Minibinder design against a HEAT repeat domain-containing protein

The target is a HEAT repeat domain-containing protein from Streptomycetaceae.

Target sequence: MTLPLDEDSRPPYLQAAEALRDAILNGEYRSGERLLSTRVENALKSLGSPDLESRVRAVDELAACSSAIIERVVASFEADEEARFLIFERLGRFGSLAVDPMVRLYREAGDESVRLMSASALIYMGCPEGVPSLMGALAAGNPHLCMAATSLSSAGVSEAAGPIENALLECDISDVKILECLTASLRRLKHPLSESARLLLSGIRPQWLRDSLLD

Starting binder sequence: MLKEYMRQIKEYMEEYEKKGGPPDEEEFLEILLKALDQADDEGDEEALKILWKLFRAFNREIDLR

All structures and binding effects described here are computed predictions, not measurements.

1. The binder bearing R56S and L64I is predicted to engage the target far less tightly than the starting design, which remains the best design so far. Binder Arg56 originally rests against target Glu180, and binder Leu64 among target Phe85, Phe88, Tyr124 and Thr150. The candidate has no reliable placement. Shortening one side chain or moving the other's branch point could spoil the fit of helix 3, but their effects cannot be separated.

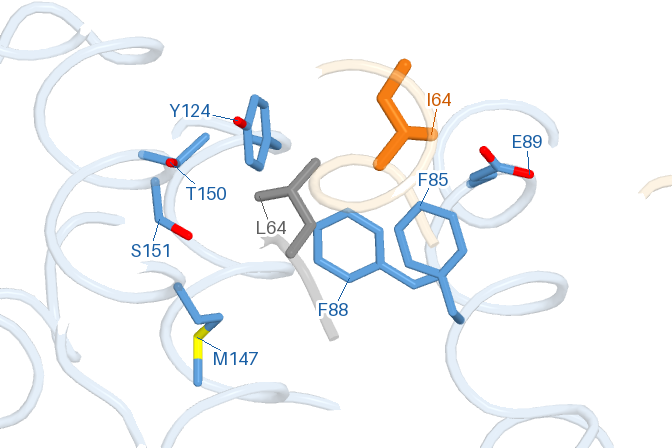
L64I overlaid on the earlier pose, with the old side chain gray, the new one orange, and target residues including Phe85, Phe88, Tyr124 and Thr150 blue. Each close-up shows one of several predicted models, with close polar atoms joined by dashes; the text follows the consensus of the predictions, so the two can differ.

2. With F55M, the binder is expected to bind far less strongly, and the replacement is dropped. Binder Phe55, in helix 3, lies against target Val176, Lys177 and Glu180. With methionine, no dependable complex emerges, suggesting that a flexible hydrophobic chain cannot substitute for the broad, rigid ring.

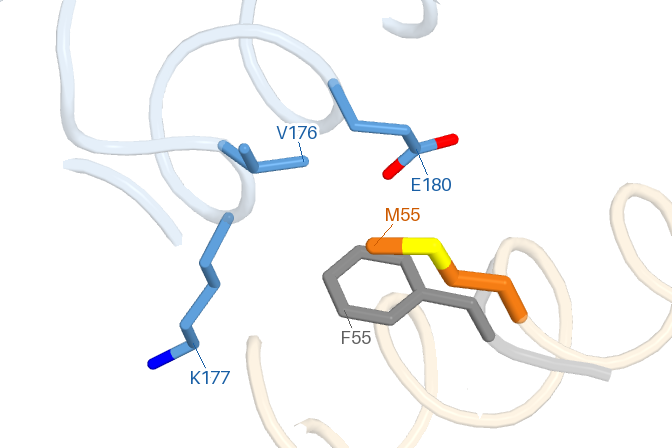
F55M beside target Val176, Lys177 and Glu180.

3. The E61Y candidate, set against the best design so far, is a roughly equivalent binder in prediction. Binder Glu61 sits near the similarly charged target Glu89. Tyrosine removes that pairing and contacts target Phe85 and Glu89. These apparently favorable changes do not explain the even result, and glutamate stays.

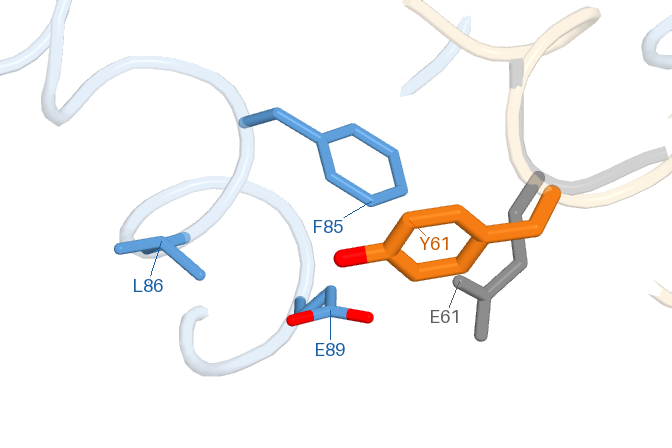
E61Y with target Phe85, Leu86 and Glu89.

4. As a result of W52L and R65D, predicted affinity decreases sharply, so neither is kept. Binder Trp52 reaches from helix 3 to target Val176, Glu180, Trp208, Leu209, Ser212 and Leu213, while the binder's terminal Arg65 leans on target Phe85. The candidate's binding position is uncertain. Leucine probably cannot fill the tryptophan's space, though the terminal charge reversal may also matter.

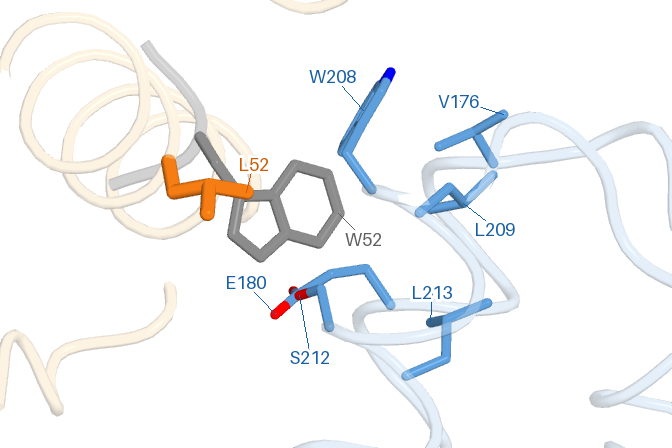
W52L among target Val176, Glu180, Trp208, Leu209, Ser212 and Leu213.

5. For the candidate with D40V and R60Q, modelled binding deteriorates greatly, and both are discarded. Beforehand, binder Asp40 in helix 2 touches target Trp208, and binder Arg60 in helix 3 hydrogen-bonds to target Ser154 and lies along target Arg188. No convincing arrangement remains afterward, and either replacement could be responsible.

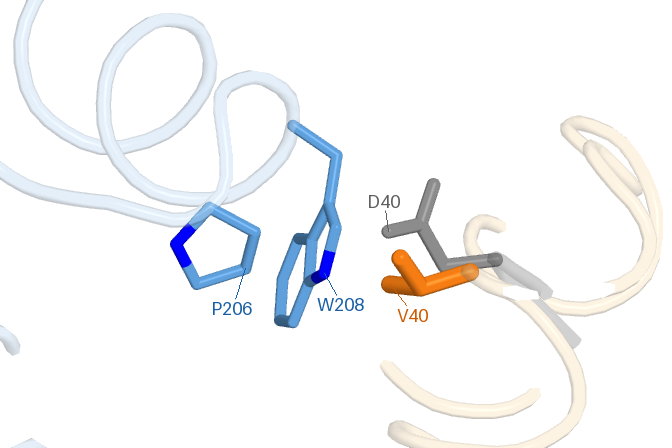
D40V overlaid on the earlier pose, near target Pro206 and Trp208.

6. E30N and R60Y in the binder: predicted to be on par with the best design so far, and not adopted. Binder residue 30 only grazes target Lys177 in either form. Binder Tyr60 retains the hydrogen bond to target Ser154 and meets target Arg188 without arginine's like charge. It also hydrogen-bonds to target Tyr124 and touches target Thr150, yet the added contacts bring the pair no evident advantage.

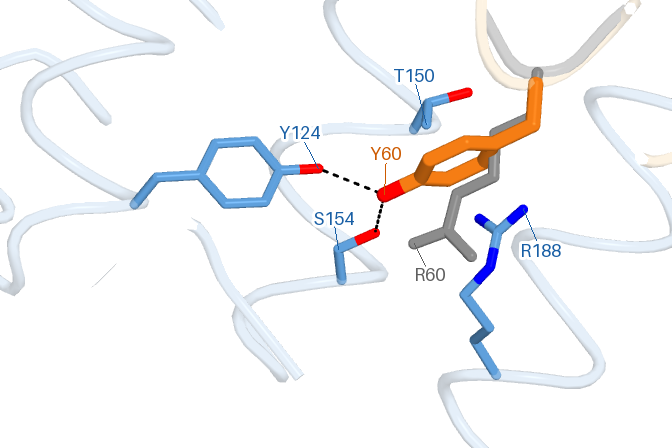
R60Y with target Tyr124, Thr150, Ser154 and Arg188.

7. The binder bearing E26L and D40N is computed to engage the target much less tightly than the best design so far, which stands. In helix 2, binder Glu26 forms a salt bridge with target Lys177, and binder Asp40 contacts target Trp208. The candidate lacks both negative charges and cannot be placed reliably. Losing the salt bridge is a plausible cause, though this pair does not isolate it.

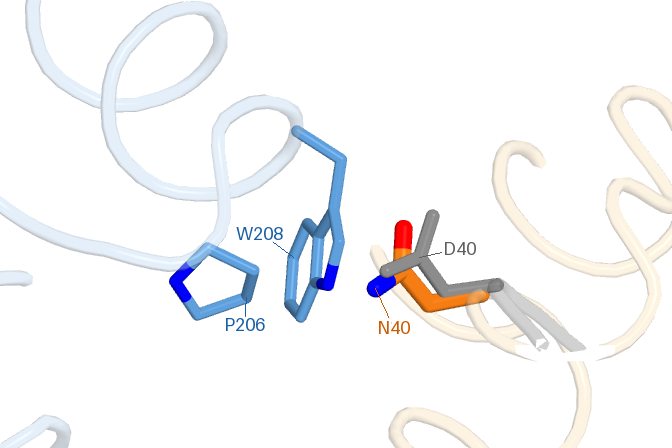
D40N overlaid on the earlier pose, near target Pro206 and Trp208.

8. If the binder receives W52S and L64N, it is expected to bind far less strongly, so both are set aside. Smaller polar side chains replace binder Trp52, beside target Trp208, and binder Leu64, beside target Phe85. The complex becomes poorly defined, plausibly because hydrophobic packing is lost at one or both patches.

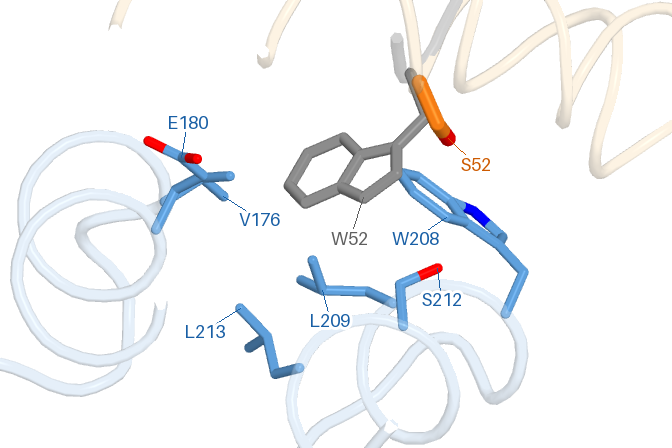
W52S overlaid on the earlier pose, with target residues including Val176, Trp208 and Leu213.

9. The E26L candidate is a far weaker predicted binder than the best design so far and is rejected. Even with binder Asp40 intact, this replacement leaves no trustworthy bound arrangement. Leucine cannot form a salt bridge with target Lys177, which suggests that this charge pairing is an important anchor.

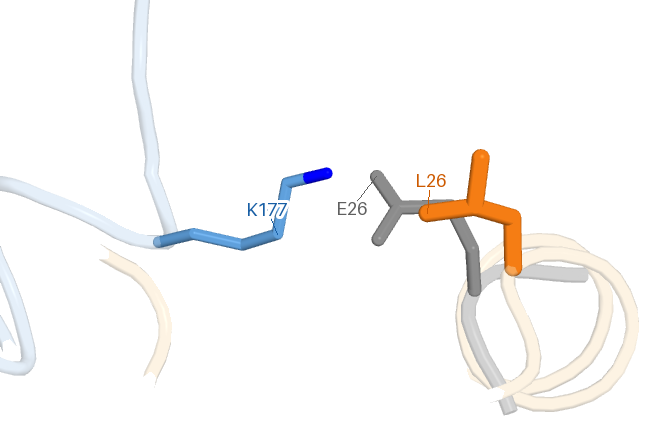
E26L overlaid on the earlier pose, beside target Lys177.

10. With E27K, computed affinity roughly holds. Neither glutamate nor lysine at binder position 27 makes lasting contact with the target, which probably explains why charge reversal is tolerated right beside binder Glu26. The replacement is not carried forward.

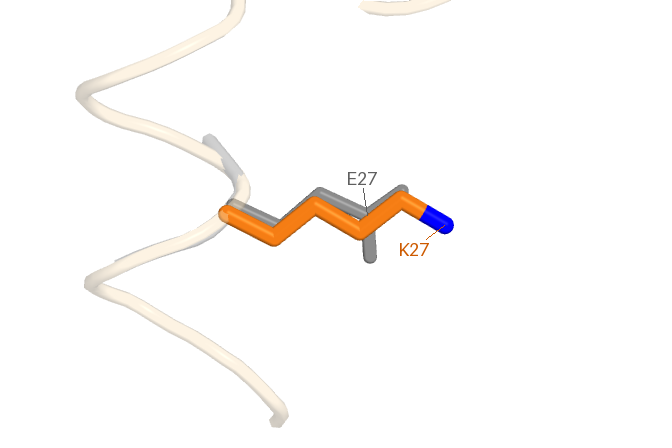
E27K, with no target residue close enough to be drawn.

11. For the E26D candidate, predicted binding persists about unchanged. Binder Asp26 preserves the salt bridge with target Lys177 despite its shorter reach. Taken with E26L, this suggests that negative charge matters more here than exact length. The binder keeps Glu26.

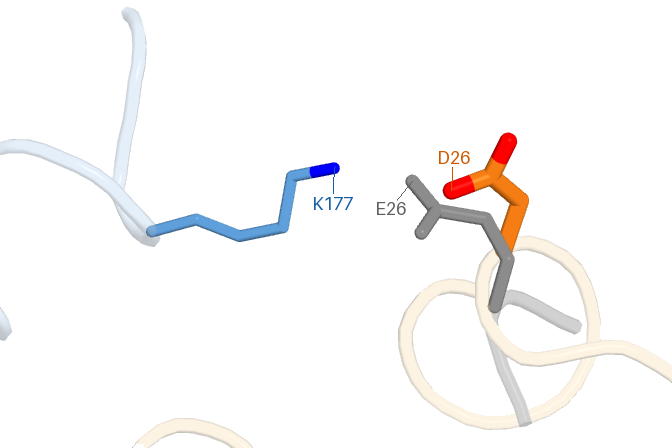
E26D beside target Lys177.

12. L36P and D40L in the binder: a far poorer binder by prediction than the best design so far, so neither stays. Binder Leu36 and Asp40 both rest on target Trp208, whereas the candidate finds no settled position. Proline lacks a backbone amide hydrogen and may distort helix 2, but D40L could also contribute.

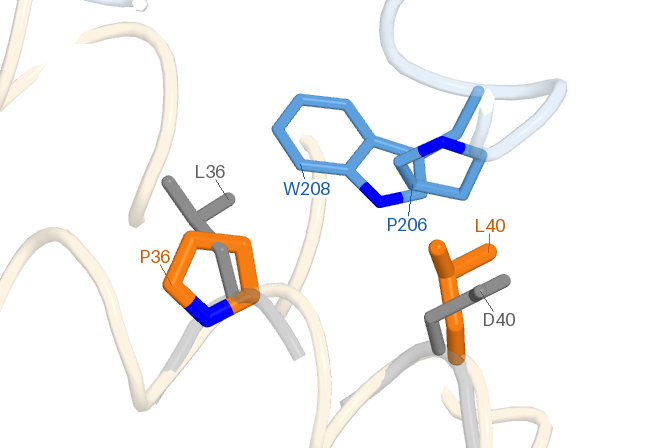
L36P and D40L overlaid on the earlier pose, near target Pro206 and Trp208.

13. The binder bearing L64R is predicted to hold the target far less tightly than the best design so far, and leucine stays. Binder Leu64 occupies the largely aromatic patch of target Phe85, Phe88, Tyr124 and Thr150. Arginine yields no credible complex, probably because its long, charged side chain suits that patch poorly.

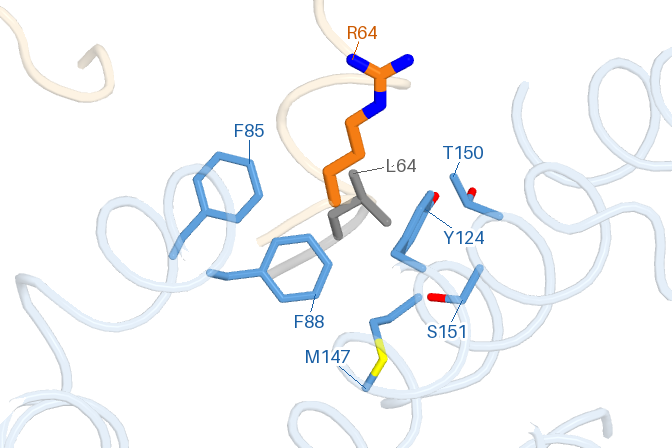
L64R overlaid on the earlier pose, with target residues including Phe85, Phe88 and Tyr124.

14. Given L64K, the binder is expected to bind much less strongly, and the candidate is dropped. Lysine likewise leaves the binder's placement unresolved. Its hydrocarbon stem apparently cannot reproduce leucine's fit against the target's rings, and burying its charged tip would be costly.

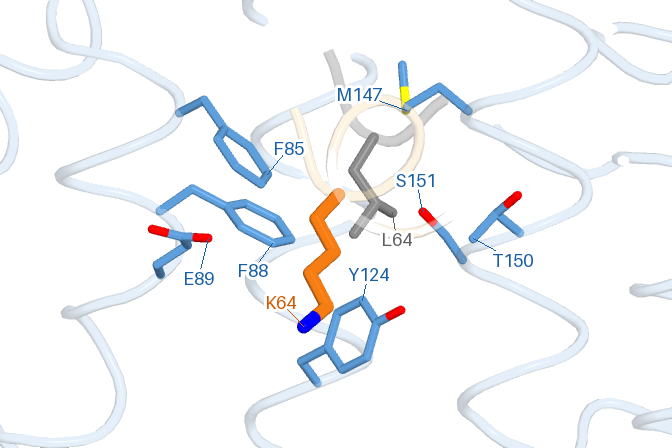
L64K overlaid on the earlier pose, with target residues including Phe85, Phe88, Glu89 and Tyr124.

15. The candidate with L29F and F55M, set against the best design so far, is modelled as a far weaker binder and is not retained. Binder Phe29 keeps leucine's contact with target Lys177 and adds target Val176, while binder Ile62 also reaches Lys177. However, binder Met55 has no stable target contact, and binder Trp52 loses target Val176. Since F55M alone is damaging in prediction, the missing ring at position 55 probably outweighs the gains.

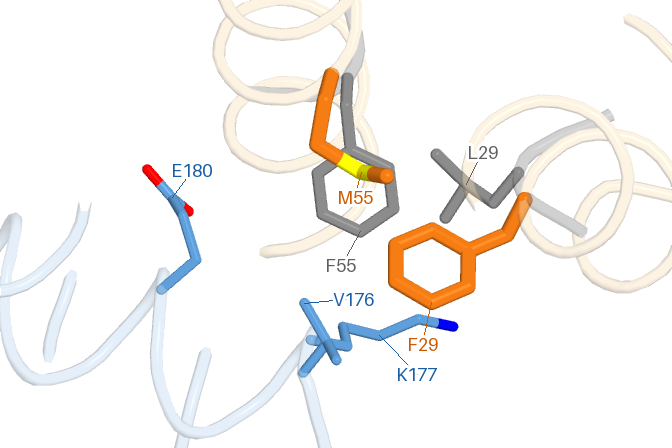
L29F and F55M with target Val176, Lys177 and Glu180.

16. As a result of D63N, predicted affinity increases, and this candidate becomes the best design so far. Near the end of helix 3, binder Asn63 keeps aspartate's contacts with target Cys146, Thr150 and Cys181, although a backbone hydrogen bond with target Met147 disappears. The similarly sized, neutral amide removes a negative charge close to target Glu180, so relief of repulsion is the likely benefit.

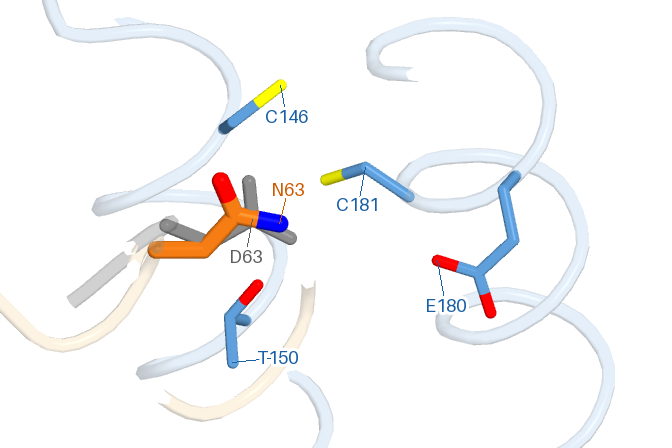
D63N with target Cys146, Thr150, Glu180 and Cys181.

17. For the candidate adding L36A and R60Y to D63N, predicted binding improves, and both are kept. Binder Ala36 still touches target Trp208, and binder Asp37 gains a hydrogen bond to that tryptophan, perhaps because alanine leaves more room. Binder Tyr60 keeps the hydrogen bond to target Ser154, adds contact with target Thr150, and lies against target Arg188 without charge repulsion. Neither replacement can take sole credit: L36A is never tried alone, and R60Y with E30N gives an even result in the starting design.

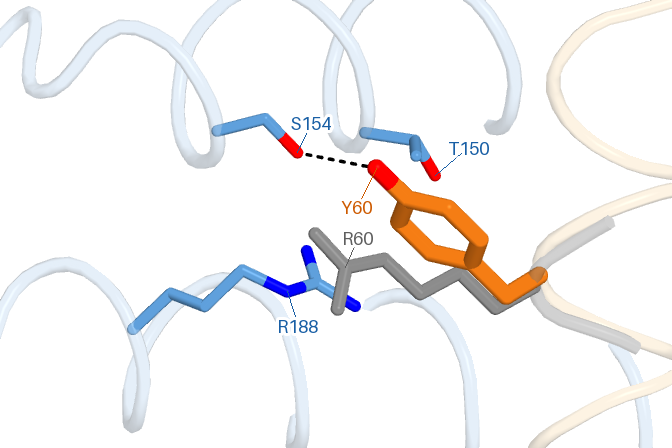
R60Y with target Thr150, Ser154 and Arg188.

The best design overall carries L36A, R60Y and D63N. It is predicted to bind far better than the starting design, with a confidently modelled interface.

Final binder sequence: MLKEYMRQIKEYMEEYEKKGGPPDEEEFLEILLKAADQADDEGDEEALKILWKLFRAFNYEINLR

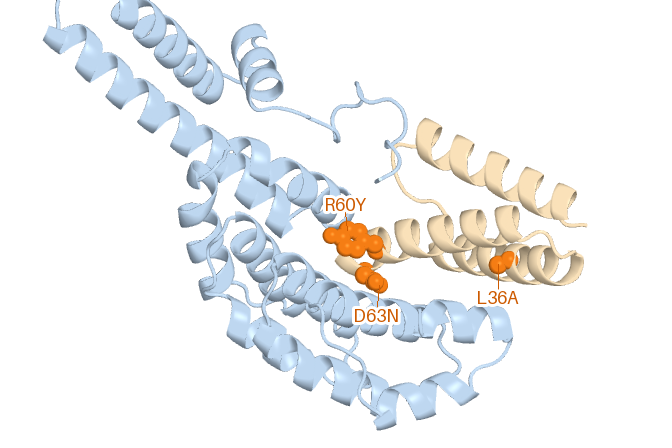
The final complex, with the target pale blue, the binder pale orange, and the side chains changed by L36A, R60Y and D63N as orange spheres.

For this target, the predictions favor hydrophobic anchors on binder helix 3. The clearest are Phe55, whose ring covers target Val176, Lys177 and Glu180, and Leu64, against target Phe85 and Thr150. Binder Trp52, spanning target Val176 and Trp208, also appears to need its large ring, although it is only ever replaced alongside another residue. On helix 2, binder position 26 favors an acid, either glutamate or aspartate, to pair with target Lys177.

Around these anchors, the predictions favor neutral asparagine at binder position 63, near target Glu180. They also favor the combination of binder Tyr60, beside target Arg188, and binder Ala36, beside target Trp208. Removing a like charge does not always help, as E61Y shows. They disfavor methionine at binder position 55, positive charge at 64 and leucine at 26. Proline at 36 and replacements of binder Asp40, Arg56 or Arg65 also warrant caution, though the evidence against them comes only from paired changes.